Interviewer: The target is a DUF1027 domain-containing protein from the Terrabacteria group: MEVITIHNRKYQVLNNYKDAINIEELEEKITEYFDDFDYIVGDIAYGKLRLKGFNSKTNKNFKELNDVDKVNDYIKNNCAYGCRWFMISEIKN

The starting nanobody, numbered sequentially along its chain, is: QLQLVESGGGLVQAGGSMRLSCAASRNISNDLVGWHRQAPGKQRELVAKILFKLPAYADSVKGRFTISRDNTKNTVYLQMNSLKVEDTAVYYCAAFDIRRRKEYWGQGTQVTVSS

Modelled complex:
């Protein structure tokens, strides 16, 4: 399984549709805000990377609007025709 | 818990075709499912994966292998065409359960491609 490193932290790549991952952009946009999420989904909209955090229901910070079960619907509804997108998850101890 | 059972392996001549099946003990439509292979003396490598309806392939098998799933049977398939001797390996099914953040593996099925 593919692994990338962002800010010296390892992430497994669950999906990388049409080579959406750019390490330099991720270094810039992944902040401490995402520490509370099990998953990060990124898509390219209007030439700009957008990030959204998602959690399983077992995460103490879980909220319905960030339910990981909604990732497929999120991409279908928010990612334009043939849009590039990815899904990653931090590898933690 | 998730149990994965691979089947469909065996002996095939180069240029031939074979279809592997990975049967799961529960619905896996939302899991990341992949086929990996390990040839003798080599490291295990990803061959193909599918998340939702989006497949991805290793460069060495693009155009020859196709991953698909049948959610009514909780089964993921690997169709292997134009087989080469270098495709000889034990093929493993793996699934990553995104809800539980756990990875599960089958026991493997041998594929042998003879010249």

Designer: Every structure and shift in binding here comes from a model's prediction of each variant's interface, not from measurement.

Interviewer: Is the effect of Lys49→Met in the binder's CDR2 positive, negative or null for affinity?

Designer: Negative, as predicted. Lys49 only grazes the target's Val13, Leu14 and Asn15, which lie along a strand, yet with methionine the model cannot place the binder reliably. Methionine has a similar reach but no charged amine, so that tip may matter more than the light contact suggests. The starting design remains our template, the one each change is made on.

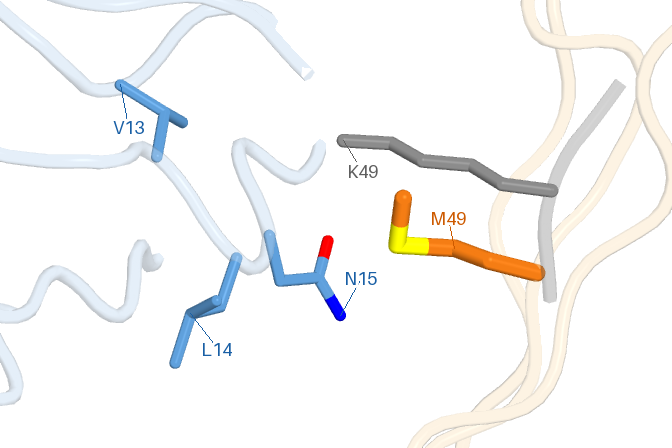
Lys49→Met is shown with the old side chain in gray, the new one in orange, and target residues Val13, Leu14 and Asn15 in blue. Here and below, any dashes link polar atoms that lie close in one sampled model; the description keeps to bonds found in a majority of the models.

Interviewer: Can you tell me whether Phe96→Asp, in CDR3, improves or worsens binding?

Designer: It worsens predicted binding. The phenylalanine rests against the target's Met1, Gln12 and Leu14, while the aspartate design has no dependable bound structure. A short, charged side chain is probably a poor cover for that largely nonpolar patch.

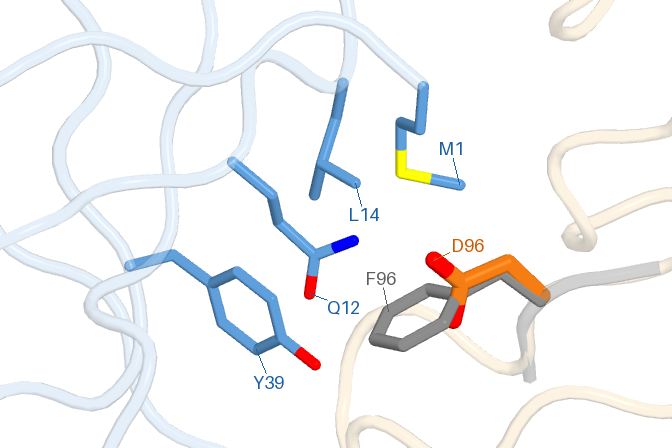
Phe96→Asp is laid onto the template's pose beside target Met1, Gln12, Leu14 and Tyr39.

Interviewer: Would the Phe52→Glu design outcompete the template for the target?

Designer: No, it is expected to lose. Phe52, in CDR2, lies against Val71 and Asn72 on a target helix, and with glutamate the docking becomes uncertain. The likely cost is trading a broad ring for a charge that prefers water to a valine.

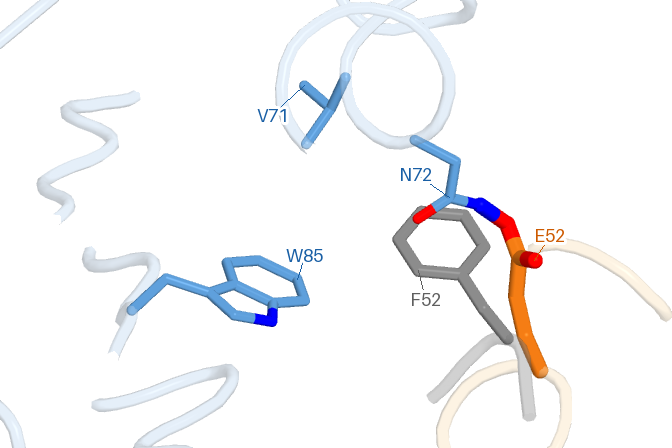
Phe52→Glu appears with target Val71, Asn72 and Trp85.

Interviewer: Does Leu51→Asn, next door, represent an improvement in binding?

Designer: No, a predicted regression. Leu51 sits on the target's Leu14 and Asn15, and no convincing complex emerges with asparagine. The two side chains are close in size, which suggests that leucine's nonpolar character is what counts.

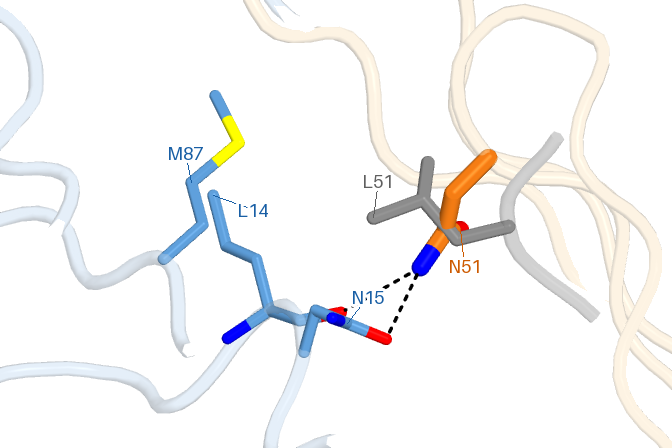
Leu51→Asn is shown near target Leu14, Asn15 and Met87.

Interviewer: Does Arg101→Ile, in CDR3, leave binding intact?

Designer: No, it impairs binding in the model. Arg101 lies against the target's Asp38, forms a salt bridge with it, and hydrogen-bonds to target Ser89 and the backbone of Glu90. An isoleucine side chain can make none of those polar links, which may be why this design's placement is unresolved.

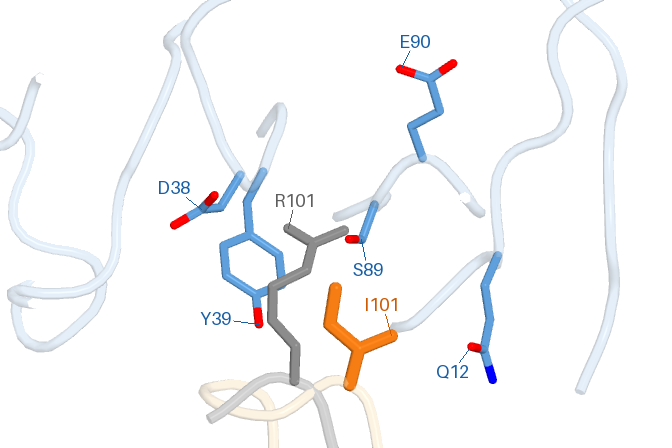
Arg101→Ile is drawn among target residues including Asp38, Ser89 and Glu90.

Interviewer: Sort Arg99→Lys into one of three bins: stronger binder, weaker binder or no change.

Designer: Weaker binder, by prediction. Arg99 reaches from CDR3 to form a salt bridge with Asp69 on a target helix. Lysine keeps the charge but yields no trustworthy pose, so charge alone seems insufficient. Arginine's longer reach or its flat guanidinium group may be needed.

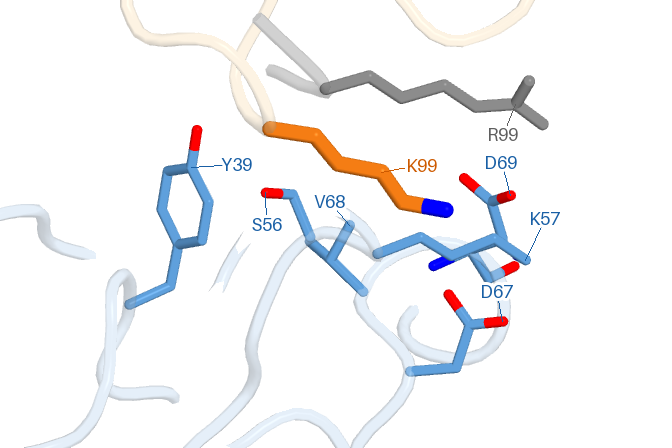
Lys from Arg99→Lys is overlaid on the template's pose near target Ser56, Lys57, Val68 and Asp69.

Interviewer: Is Phe52→Gly positive, negative or null for affinity?

Designer: The computed effect is negative. Glycine removes the side chain that meets the target's Val71 and Asn72, and the binder no longer has a well-defined position. It may also make CDR2 more flexible.

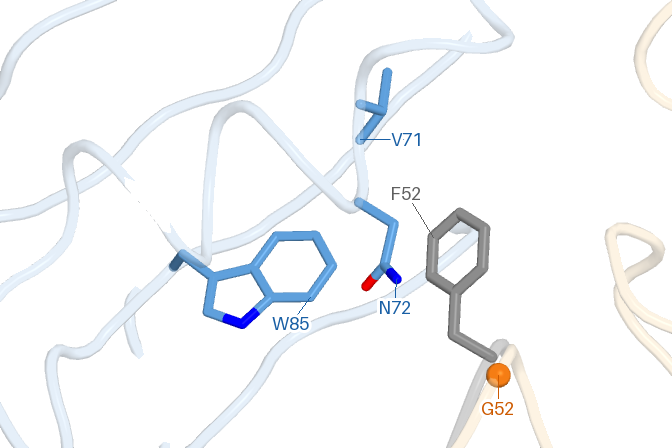
Phe52→Gly is superimposed on the template's pose with target Val71, Asn72 and Trp85.

Interviewer: Does Arg100→Tyr improve or worsen binding?

Designer: It improves predicted binding. Arg100, in CDR3, has no lasting contact with the target, whereas tyrosine settles against Lys57 and Thr58 in a target loop. A neutral ring plausibly suits a neighboring lysine better than another positive charge does.

The whole pose also shifts. The binder's Lys49 gains a hydrogen bond to the backbone of target Val13, its Arg99 makes a backbone-to-backbone hydrogen bond with target Lys57, and its Arg101 meets target Ser56, while its Phe96 leaves target Gln12. The benefit may therefore be spread across the interface. This design becomes the template.

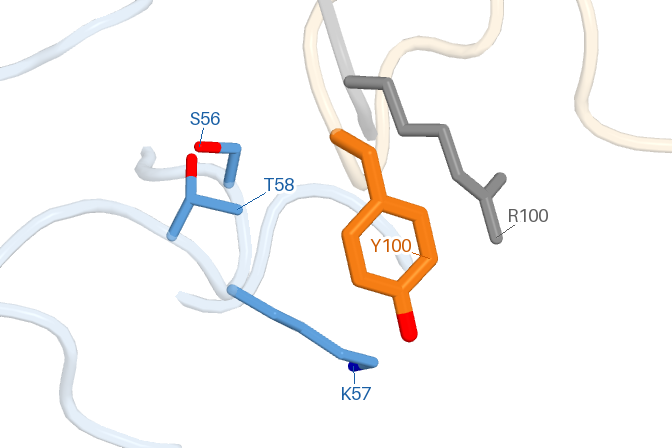
Arg100→Tyr is shown with target Ser56, Lys57 and Thr58.

Interviewer: Would Phe52→Leu outcompete this new template?

Designer: No, it is predicted to lose by a wide margin. Where phenylalanine covers target Val71 and Asn72, leucine gives no reliable bound arrangement. Leucine is hydrophobic too, so the position appears to need the size or flatness of an aromatic ring.

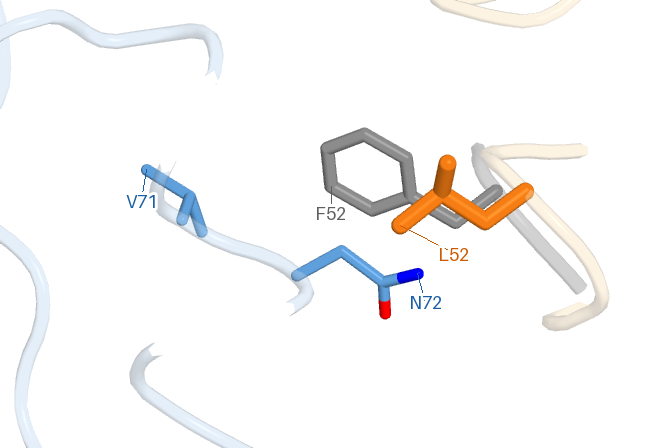
Phe52→Leu is laid onto the template's pose beside target Val71 and Asn72.

Interviewer: Is Ile98→Leu, in CDR3, an improvement in binding?

Designer: Yes, a large predicted improvement. Both residues make a backbone hydrogen bond to the target's Tyr39 and nestle against that tyrosine and target Val68, so the contacts don't explain the gain. Leucine branches farther from the backbone, which might allow a more comfortable fit. Leu98 joins Tyr100 in the template.

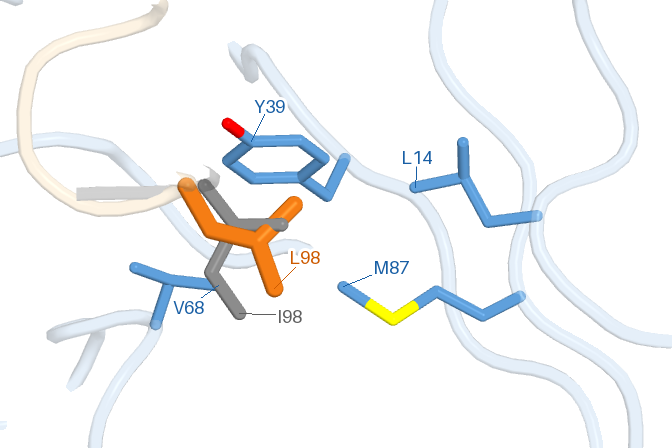
Ile98→Leu appears among target Leu14, Tyr39, Val68 and Met87.

Interviewer: Does Arg99→Leu leave binding intact?

Designer: No, modelled binding suffers. In this template Arg99 leans on target Asp69 and bonds backbone to backbone with target Lys57. Leucine instead lies against the target's Lys57 and Thr58, with backbone hydrogen bonds to Ser56 and Thr58.

Its neighbors adjust as well. Binder Phe96 picks up target Leu14, but binder Tyr100 loses target Lys57. Binder Arg101 gives up target Ser56 while gaining contact with Tyr39 and a salt bridge to Asp38. The new contacts apparently don't repay the losses, and since lysine also falls short, arginine itself seems preferred beside that Asp69. Arg99 stays.

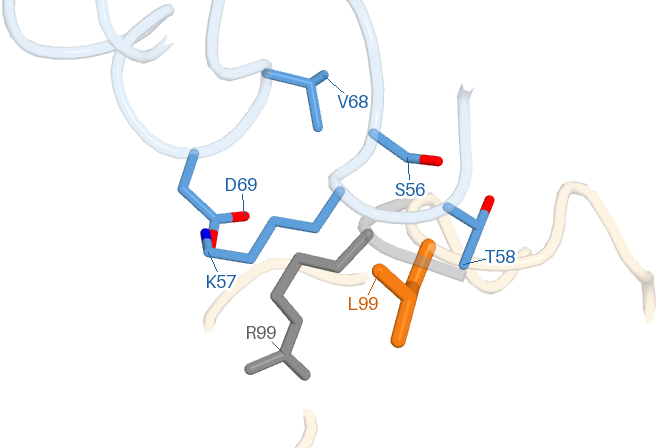
Arg99→Leu is drawn with target Ser56, Lys57, Thr58, Val68 and Asp69.

Interviewer: Which bin does Leu54→Tyr belong in: stronger, weaker or unchanged?

Designer: Much stronger, the model predicts. This CDR2 position touches the target's Tyr17 and Trp85 both before and after. Elsewhere, contact with target Leu14 passes from the binder's Leu51 to its Leu32. With the partners of position 54 unchanged, I can only infer that a broad ring fits those two aromatic side chains better than leucine does. Tyr54 is carried forward.

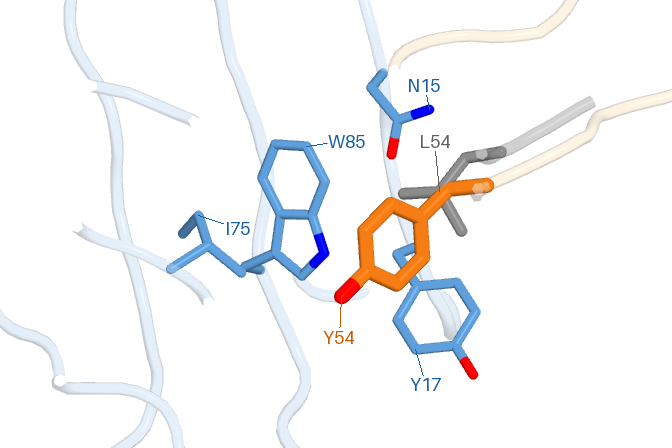
Leu54→Tyr is shown beside target Asn15, Tyr17, Ile75 and Trp85.

Interviewer: In CDR1, is the effect of Leu32→Tyr positive, negative or null?

Designer: About null for predicted affinity. Either side chain covers the target's Met1 and Leu14. With tyrosine, binder Lys49 trades its hydrogen bond to the backbone of target Val13 for one to Asn15, and binder Leu51 regains target Leu14. However, binder Arg99 comes close to the like charge of target Lys57. These shifts may cancel out, and the template keeps Leu32.

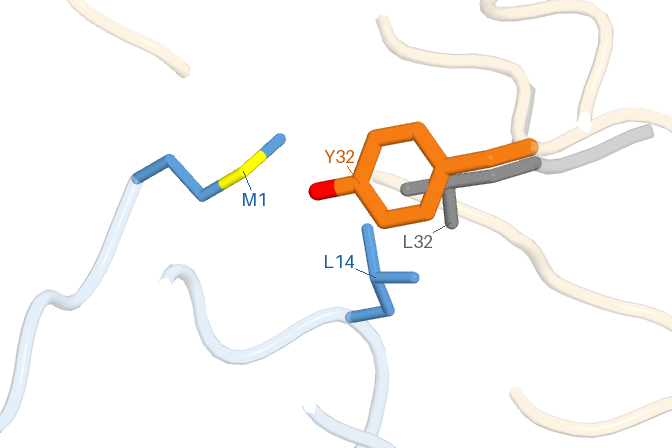
Leu32→Tyr appears with target Met1 and Leu14.

Interviewer: Can you tell me whether Leu32→Asn helps or hurts binding?

Designer: It hurts, according to the prediction. Asparagine hydrogen-bonds to the backbone of target Leu14 but gives up leucine's packing against that residue and Met1. The design falls behind even though binder Leu51 now reaches target Trp85 and binder Tyr54 reaches target Ile75. As leucine and tyrosine both serve here, nonpolar coverage seems worth more than the added hydrogen bond.

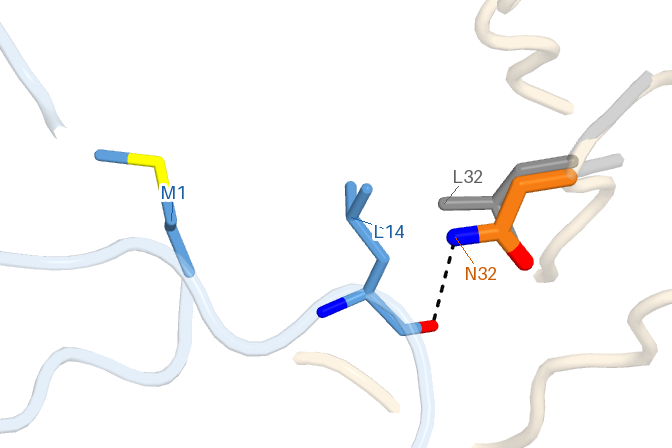
Leu32→Asn is drawn next to target Met1 and Leu14.

Interviewer: Would the Arg101→Lys design outcompete the template?

Designer: Plausibly not; they look evenly matched in the model. Both residues touch the target's Asp38 and Ser56. Lysine loses arginine's hydrogen bonds to target Ser89 and the Glu90 backbone, but forms a salt bridge with Asp38 that arginine lacks in this template. Taken with the earlier isoleucine result, this suggests that a long, positive side chain is the main requirement. Arg101 is retained.

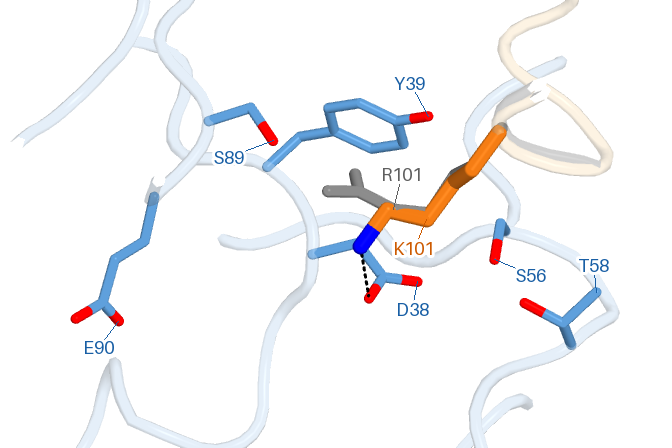
Arg101→Lys is shown among target residues including Asp38, Ser56, Ser89 and Glu90.

Interviewer: Does Tyr54→His represent an improvement?

Designer: No, computed binding declines. Histidine still contacts the target's Tyr17 and Trp85 and even adds a hydrogen bond to the tryptophan, while binder Leu32 loses target Met1. The smaller, more polar ring may cover the aromatic pair less well, or the loss in CDR1 may contribute. Tyr54 stays.

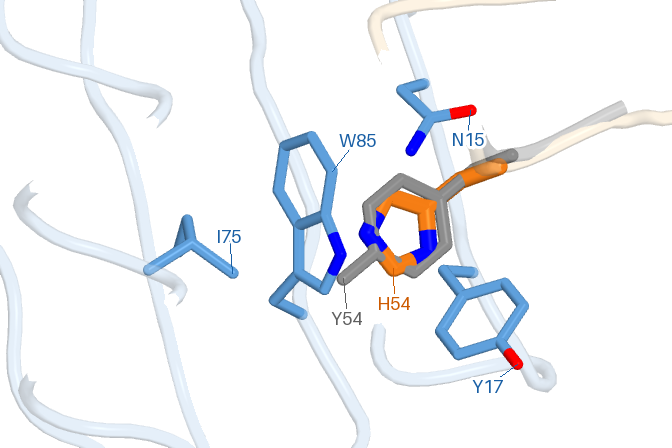
Tyr54→His appears beside target Asn15, Tyr17, Ile75 and Trp85.

Interviewer: Does Phe52→Tyr leave binding intact?

Designer: Yes, predicted binding is essentially untouched. Both rings lie against the target's Val71, Asn72 and Trp85, and the added hydroxyl brings no new partner. That fits a need for an aromatic ring, which glutamate, glycine and leucine all lack. The template keeps Phe52.

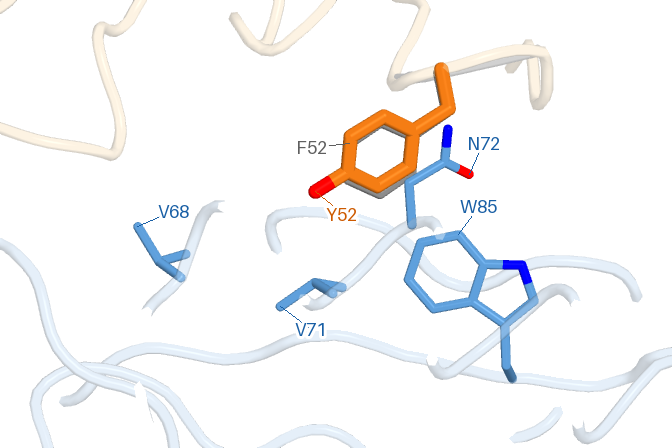
Phe52→Tyr is drawn with target Val68, Val71, Asn72 and Trp85.

Interviewer: Which design ranks highest overall?

Designer: The one carrying Leu54→Tyr + Ile98→Leu + Arg100→Tyr. It is predicted to bind far better than the starting nanobody, and its interface is modelled with confidence. Its sequence is: QLQLVESGGGLVQAGGSMRLSCAASRNISNDLVGWHRQAPGKQRELVAKILFKYPAYADSVKGRFTISRDNTKNTVYLQMNSLKVEDTAVYYCAAFDLRYRKEYWGQGTQVTVSS

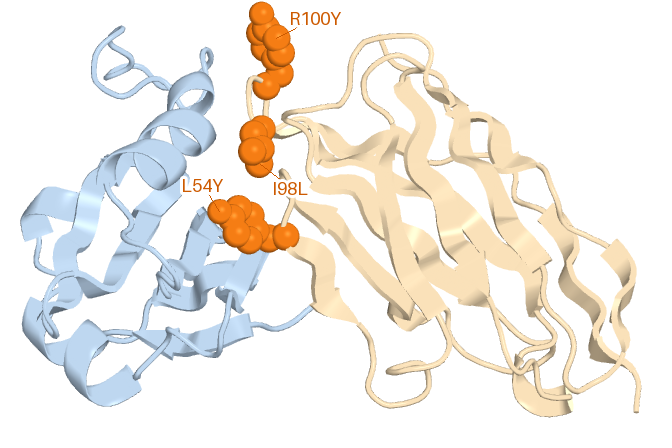
The whole final complex shows the target in pale blue and the binder in pale orange, with the side chains of binder Tyr54, Leu98 and Tyr100 as orange spheres.

Interviewer: What does this target want from a binder?

Designer: In CDR2, the predictions favor two large aromatic residues: phenylalanine or tyrosine at 52, against target Val71, Asn72 and Trp85, and tyrosine at 54, against target Tyr17 and Trp85. Nearby they prefer the binder's nonpolar Leu51 and its Lys49, which in the final design hydrogen-bonds to the backbone of target Val13 and Leu14. In CDR1, leucine or tyrosine at 32 covers target Met1 and Leu14.

In CDR3, they favor leucine at 98 against target Tyr39, Val68 and Met87, arginine at 99 beside target Asp69, and tyrosine at 100 on target Lys57 and Thr58. Position 101 takes either arginine or lysine next to target Asp38.

They disfavor acidic residues at binder positions 52 and 96, asparagine at 32 and 51, and hydrophobic replacements for the positive residues at 49, 99 and 101. Extra hydrogen bonds don't make up for smaller, more polar side chains at 32 or 54. Similar residues aren't always interchangeable either: leucine at 52, isoleucine at 98 and lysine at 99 each keep the broad chemistry of the favored residue, yet all are predicted to bind less well.